# Replacements in a minibinder against a Nocardia DUF1579 protein

The target was a DUF1579 domain-containing protein from Nocardia, possibly one domain of it: MTDSALVAMAAMIGEWRTTSEQLPDMVGHTTIEWLDGDAFLLVRLTVPEPAIARTWVVGTDDAYPERLKVLQHDSAGARRIYNGALTGPLWRIWRDAPGDSQRLTGNLEESGNIFRATWERSDAELDPRTWEHQLDIVYTRIA

The starting design was a 63-residue minibinder: DEAEFWKEYAEEDLRELLDEDDDDDDDDDDERERELRTLRAIFRAVFKKHGIDFDEFWDDLLR

This is the structural model for those sequences.
Amino acid sequence: MTDSALVAMAAMIGEWRTTSEQLPDMVGHTTIEWLDGDAFLLVRLTVPEPAIARTWVVGTDDAYPERLKVLQHDSAGARRIYNGALTGPLWRIWRDAPGDSQRLTGNLEESGNIFRATWERSDAELDPRTWEHQLDIVYTRIA
Amino acid sequence: DEAEFWKEYAEEDLRELLDEDDDDDDDDDDERERELRTLRAIFRAVFKKHGIDFDEFWDDLLR
Repeated sequence: MTDSALVAMAAMIGEWRTTSEQLPDMVGHTTIEWLDGDAFLLVRLTVPEPAIARTWVVGTDDAYPERLKVLQHDSAGARRIYNGALTGPLWRIWRDAPGDSQRLTGNLEESGNIFRATWERSDAELDPRTWEHQLDIVYTRIA
Repeated sequence: DEAEFWKEYAEEDLRELLDEDDDDDDDDDDERERELRTLRAIFRAVFKKHGIDFDEFWDDLLR
């Protein structure tokens, strides 16, 4: 894992209030911590009402250290694996499946205290994909 | 309960990658090996957090 990937991952460590303009009544709490030393991130989102829990485990590819894998599990029983990439403060996470592709693009502001992300979806079976906005998420650091 | 969930999750994804190995002359073998290596490392870390013996799981998967 390169030093630049570790720096980008370390910048996300902490606790974050999690909100979305599209879902104004849902306020979540996200914790991000190291798993197994400094190798992987454990990201846990909880929303108390309605009760939602989602876990990500984020790891790097040893051969391509700015490429990520993300294991996702949520309280509805859904399990997904995403690919990802880090370029400075920019996070891209995606999963390509015919008819059901998802991607997240997120950016950590210079302060290190606000991370803004957008989820998009495509139902295209083949390229080129047309991406539709689904959700904007703001993570605001509280610790 | 969570141990059973993570084992099932790992088995589904890791077995799929293992079963895709059916072309000895394919140049993509290195890329598949890297993906398998990365997912193994991630699941090993998750298993460790939950007190699950990953090496025992992996040996059972390969049988």

The site lay mostly on the target's β-strands. These offered hydrophobic side chains (Leu35, Phe40, Leu42, Val57, Leu71, Ile81) alongside His73 and the basic Arg44, Lys69 and Arg79. Loops added Asp36, Asp61, Tyr64 and Arg67.

All structures and effects on binding came from a model that predicts and scores interfaces, and none was measured. Each candidate was built on the best design so far and compared with it. Replacements always refer to the binder.

## Glu35Asp

Glu35, in the binder's second helix, had no assignable contacts, because the model could not place the starting design reliably. Shortening it to aspartate was favored by the calculation and carried forward. Asp35 formed salt bridges with target Arg67 and Lys69 and rested against the lysine. With the charge unchanged, the gain probably came from how the shorter side chain positioned its carboxylate.

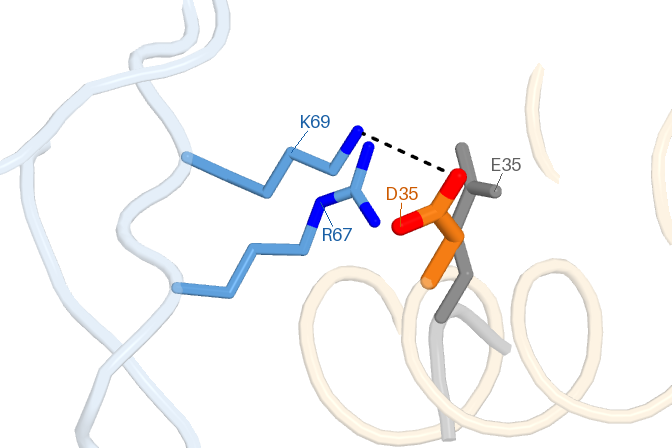
Glu35Asp is shown with the old side chain in gray, the new one in orange, and target Arg67 and Lys69 in blue. In every panel, a dashed line is a polar contact in that particular model; only those that persist from model to model count as bonds in the text.

## Asp22Glu + Asp35Met

Asp22, in the first helix, had no consistent target contact, while Asp35 paired with target Arg67 and Lys69. This candidate scored below the best design so far and had no reliable placement. Losing the salt bridges was the likelier cause, although neither replacement was tested alone.

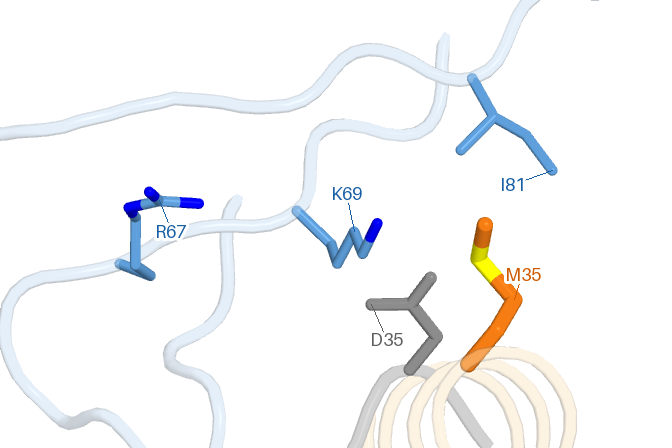
Asp35Met is shown beside target Arg67, Lys69 and Ile81.

## Ala45Glu

Ala45, in the second helix, sat against target Leu35, Asp36 and Phe40. Glutamate was predicted to be deleterious, and the binder's position became uncertain. A longer, acidic side chain was probably a poor match for two hydrophobic neighbors and another acid.

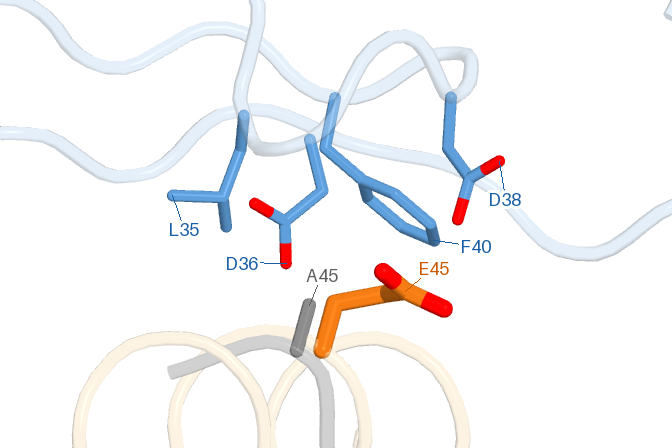
Ala45Glu appears with target Leu35, Asp36, Asp38 and Phe40.

## Phe5Thr

Phe5, in the first helix, lay against target His73 and Arg79. The calculation disfavored threonine and no longer settled on a binding arrangement. A small, polar side chain may have offered too little nonpolar surface here.

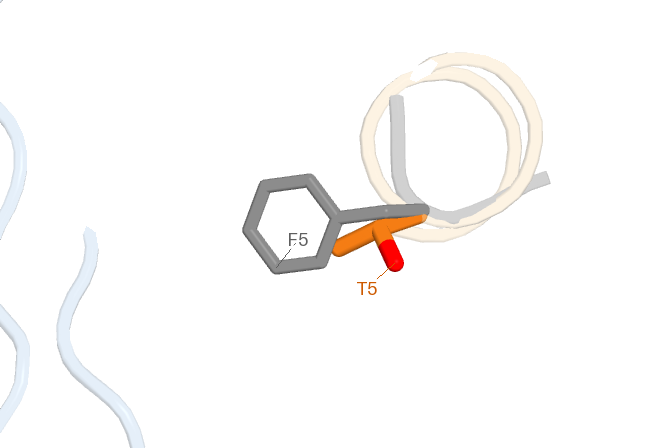
Phe5Thr is shown with the previous binder superimposed on the candidate's pose.

## Leu39Tyr

Leu39, in the second helix, touched target Lys69 and Ile81. Tyrosine scored far below the best design so far, leaving no dependable model of the complex. Its rigid ring and hydroxyl plausibly could not fit a space suited to leucine.

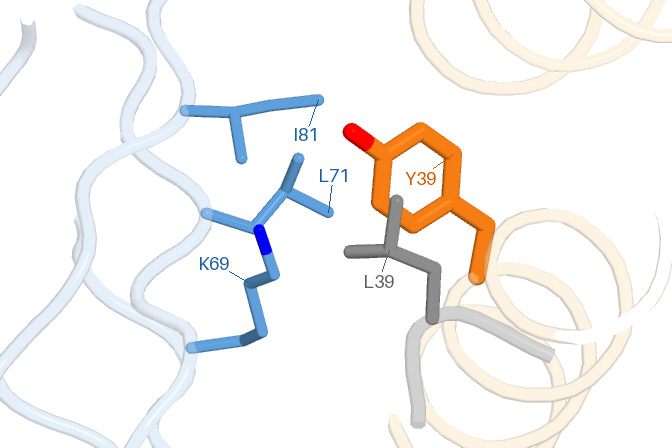
Leu39Tyr is drawn with target Lys69, Leu71 and Ile81.

## Ala45Gly

This replacement removed the methyl group that met target Leu35, Asp36 and Phe40. It was expected to hurt binding, and the binder could not be placed with confidence. Glycine gives up packing surface and tends to destabilize helices, and either effect could have contributed.

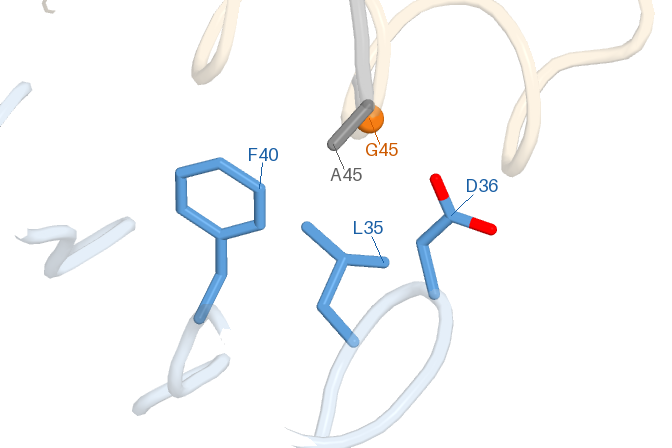
Ala45Gly is shown near target Leu35, Asp36 and Phe40.

## Tyr9Phe + Val46Ile

Tyr9, in the first helix, contacted target Leu71, Arg79 and Ile81 and hydrogen-bonded to the backbone of Gln72 and Arg80. Val46, in the second, touched target Val57. The pair was computed to be favorable, and both were kept.

Phe9 retained the packing partners without the hydrogen bonds, and Ile46 still met Val57. Perhaps those bonds had not repaid the cost of taking the hydroxyl out of water, or isoleucine filled its space better. Neither replacement could be credited alone. Binder Trp6 also gained contact with target Leu71.

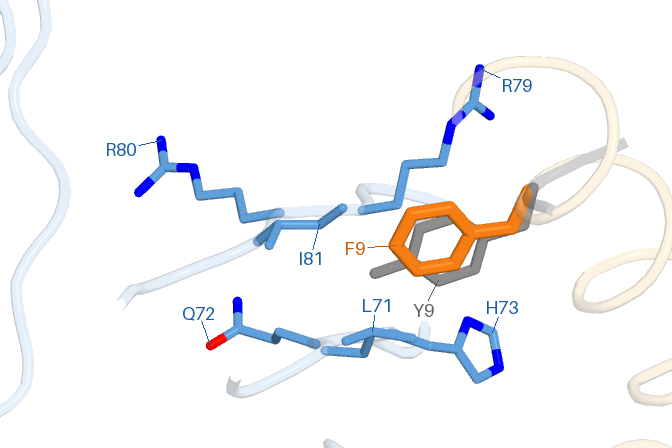
Tyr9Phe appears among target Leu71, Gln72, His73, Arg79, Arg80 and Ile81.

## Arg34His

Arg34, in the second helix, leaned on target Tyr64, close to the like charge of target Arg67. Histidine was predicted to be neutral and was not adopted. His34 touched Arg67 instead of Tyr64, so reduced repulsion may have been offset by altered packing.

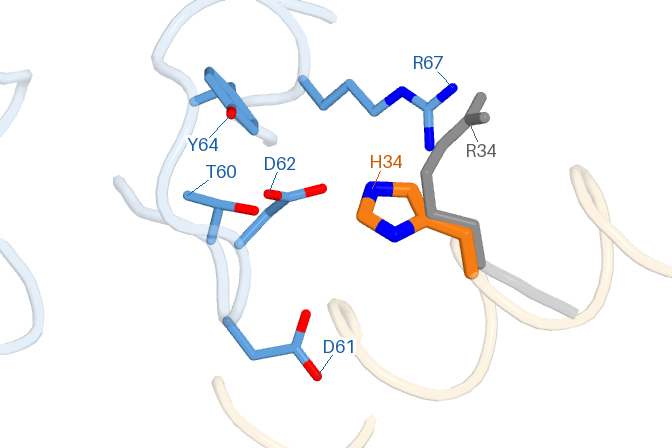
Arg34His is shown with target Thr60, Asp61, Asp62, Tyr64 and Arg67.

## Asp13Ser

Asp13, in the first helix, pressed against target Ile81. Serine was strongly favored by the calculation and was carried forward. Ser13 only grazed Ile81, while binder Glu8 gained a salt bridge with target Arg79. Removing a charge from beside a hydrophobic residue probably helped, as may the new ion pair. A replacement can thus improve a prediction while making less contact itself.

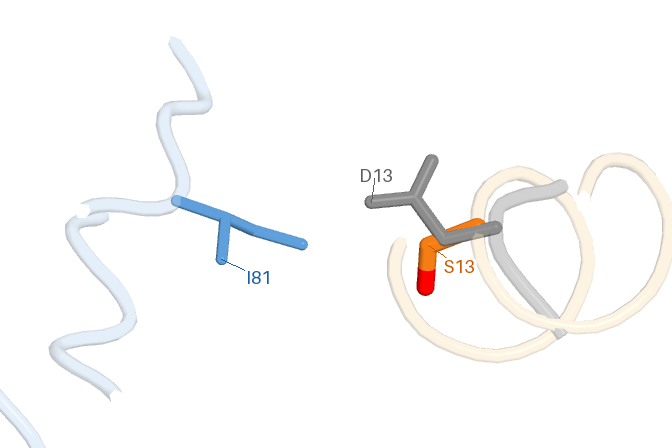
Asp13Ser is drawn beside target Ile81.

## Arg37Tyr + Ile46Met

In the second helix, Arg37 touched target Asp61 and Tyr64 and formed a salt bridge with the aspartate, while Ile46 met target Val57. Together the replacements were computed to be unfavorable. Tyr37 contacted target Ala63 and Tyr64, Met46 reached target Leu35 as well as Val57, and binder Ile42 lost touch with target Gly59. The missing salt bridge was a plausible cause, but methionine may also have disturbed the packing.

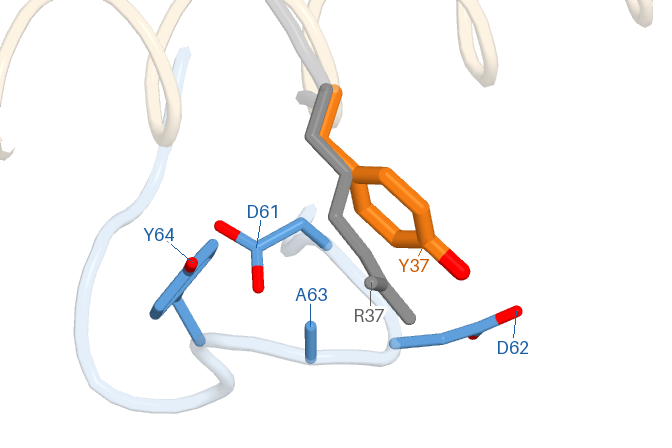
Arg37Tyr appears with target Asp61, Asp62, Ala63 and Tyr64.

## Phe5Met + Ala45Phe

Phe5 contacted target His73 and Arg79, and Ala45 contacted target Leu35, Asp36 and Phe40. The combination was predicted to be deleterious. Met5 kept only His73, whereas Phe45 kept alanine's partners.

Binder Phe9 gained contact with target Gln72, but the second helix lost Ile42's contact with target Val57, Lys48's salt bridge with target Asp36, and Lys49's contact with target Leu42. This pattern suggested that Phe45 propped the helix away from the target, though its effect was not isolated.

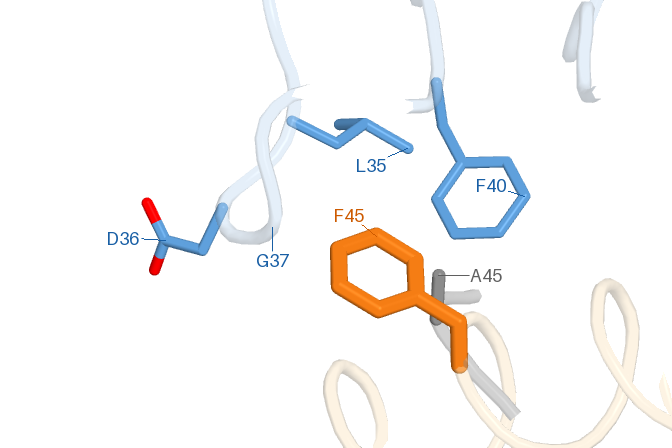
Ala45Phe is shown with target Leu35, Asp36, Gly37 and Phe40.

## Arg34His

In the design carrying Ser13, Arg34 touched both target Tyr64 and the like-charged Arg67. Histidine scored about level with it, so arginine stayed. His34 kept both contacts, which suggested that the repulsion had cost little.

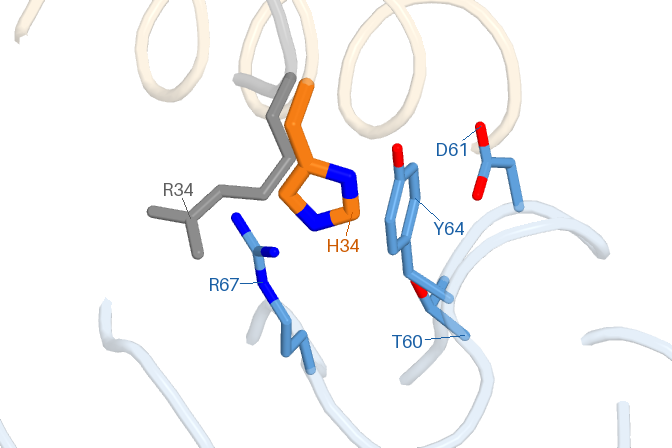
Arg34His is drawn near target Thr60, Asp61, Tyr64 and Arg67.

## Phe5Ile

The ring of Phe5 still lay against target His73 and Arg79. Isoleucine was predicted to be beneficial and was retained. Ile5 touched only His73, and binder Glu2 now also rested on that histidine and hydrogen-bonded to it. A compact hydrophobic side chain may have let Glu2 approach while supplying nonpolar surface that threonine lacked.

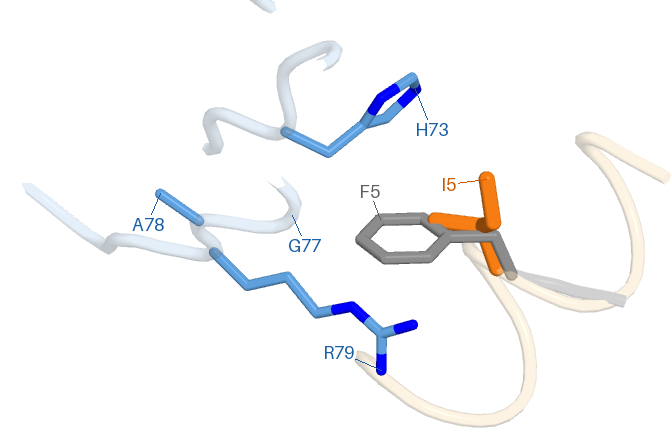
Phe5Ile appears beside target His73, Gly77, Ala78 and Arg79.

## Lys49Phe

Lys49, in the second helix, lay on target Leu35 and Leu42, near the positive charge of target Arg44. The calculation was essentially indifferent to phenylalanine, which was not kept. Phe49 touched both leucines and target Asp36, while binder Phe9 lost contact with target Arg80. Gains and losses may have canceled.

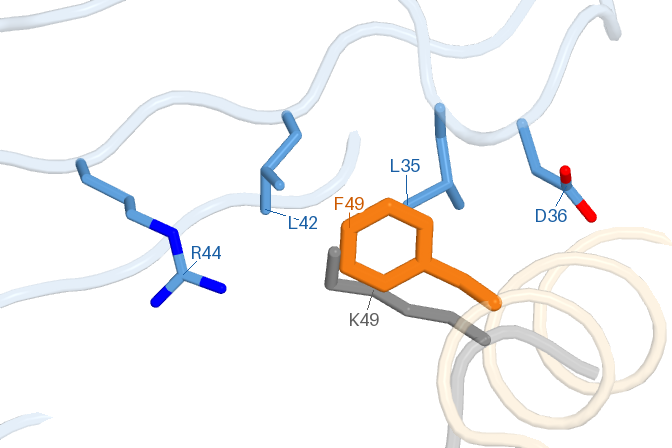
Lys49Phe is shown with target Leu35, Asp36, Leu42 and Arg44.

## Ala41Lys

Ala41, in the second helix, touched target Asp61. Lysine was predicted to be neutral, and alanine remained. Lys41 contacted target Phe40 and Asp62, formed a salt bridge with the latter, and hydrogen-bonded to the backbone of target Thr60. However, binder Arg37 lost its hold on target Asp61 and Tyr64, so one set of loop interactions apparently displaced another.

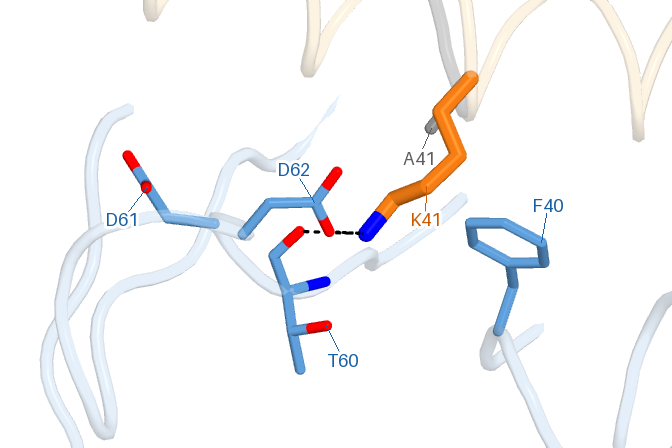
Ala41Lys is drawn with target Phe40, Thr60, Asp61 and Asp62.

## Arg34His

With Ile5 in place, Arg34 rested on target Tyr64, near target Arg67. Histidine was expected neither to help nor to hurt and was left out. His34 touched Arg67, while binder Arg37 and Ile42 lost contact with target Tyr64 and Lys69, respectively. These shifts did not by themselves explain the unchanged outcome.

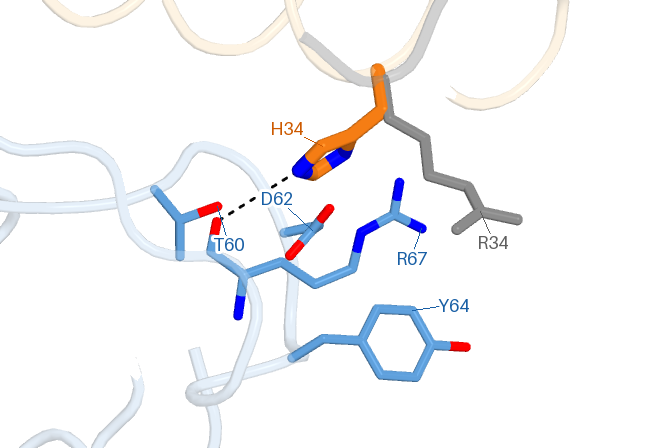
Arg34His appears alongside target Thr60, Asp62, Tyr64 and Arg67.

## Glu2Tyr

Glu2, in the first helix, formed a salt bridge with target Arg44 and both touched and hydrogen-bonded to target His73. Tyrosine was disfavored by the calculation. Tyr2 kept only the packing against His73, binder Trp6 gained a hydrogen bond to that histidine, and binder Phe9 lost contact with target Arg80. Losing the carboxylate's interactions probably outweighed the new bond.

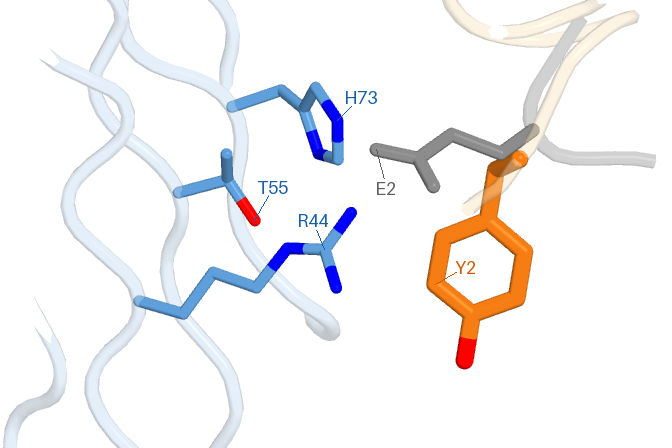
Glu2Tyr is shown near target Arg44, Thr55 and His73.

## The resulting design

The best design overall carried Phe5Ile + Tyr9Phe + Asp13Ser + Glu35Asp + Val46Ile. It scored far above the start and had a confidently predicted interface.

Its sequence was: DEAEIWKEFAEESLRELLDEDDDDDDDDDDERERDLRTLRAIFRAIFKKHGIDFDEFWDDLLR

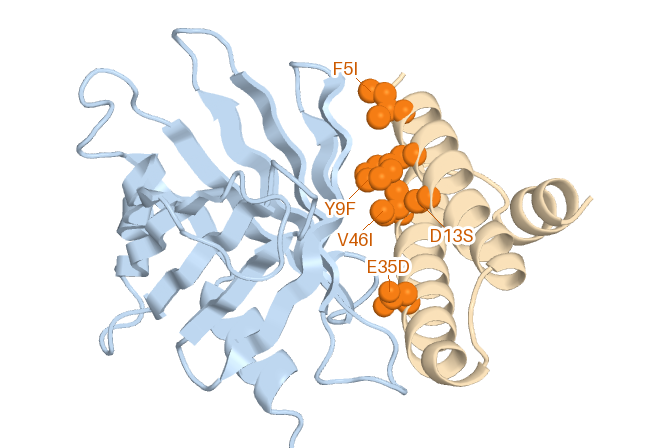
The whole final complex is shown with the target in pale blue, the binder in pale orange, and side chains that differ from the start as orange spheres.

## What this target wants from a binder

The predictions favored two helices laying hydrophobic side chains across the target's strands. Binder Trp6, Phe9, Leu39, Ile42, Phe43 and Ile46 covered the patch around target Val57, Leu71 and Ile81. Isoleucine was preferred at binder position 5, beside target His73, and alanine at position 45, beside target Phe40. Next to target Ile81, position 13 did much better with small, uncharged serine than with aspartate.

Around that patch, the predictions favored complementary charges, most clearly binder Asp35 facing target Arg67 and Lys69, and binder Glu2 facing target Arg44. Binder Glu8, Arg37 and Lys48 paired with target Arg79, Asp61 and Asp36, respectively. The replacements tried at positions 34, 41 and 49 made little computed difference.

The calculations argued most strongly against tyrosine at binder position 39, and also against threonine at 5, tyrosine at 2, and glutamate or glycine at 45. Phenylalanine at 45 and loss of the charge at 35 or 37 looked unfavorable too, but were seen only alongside other replacements.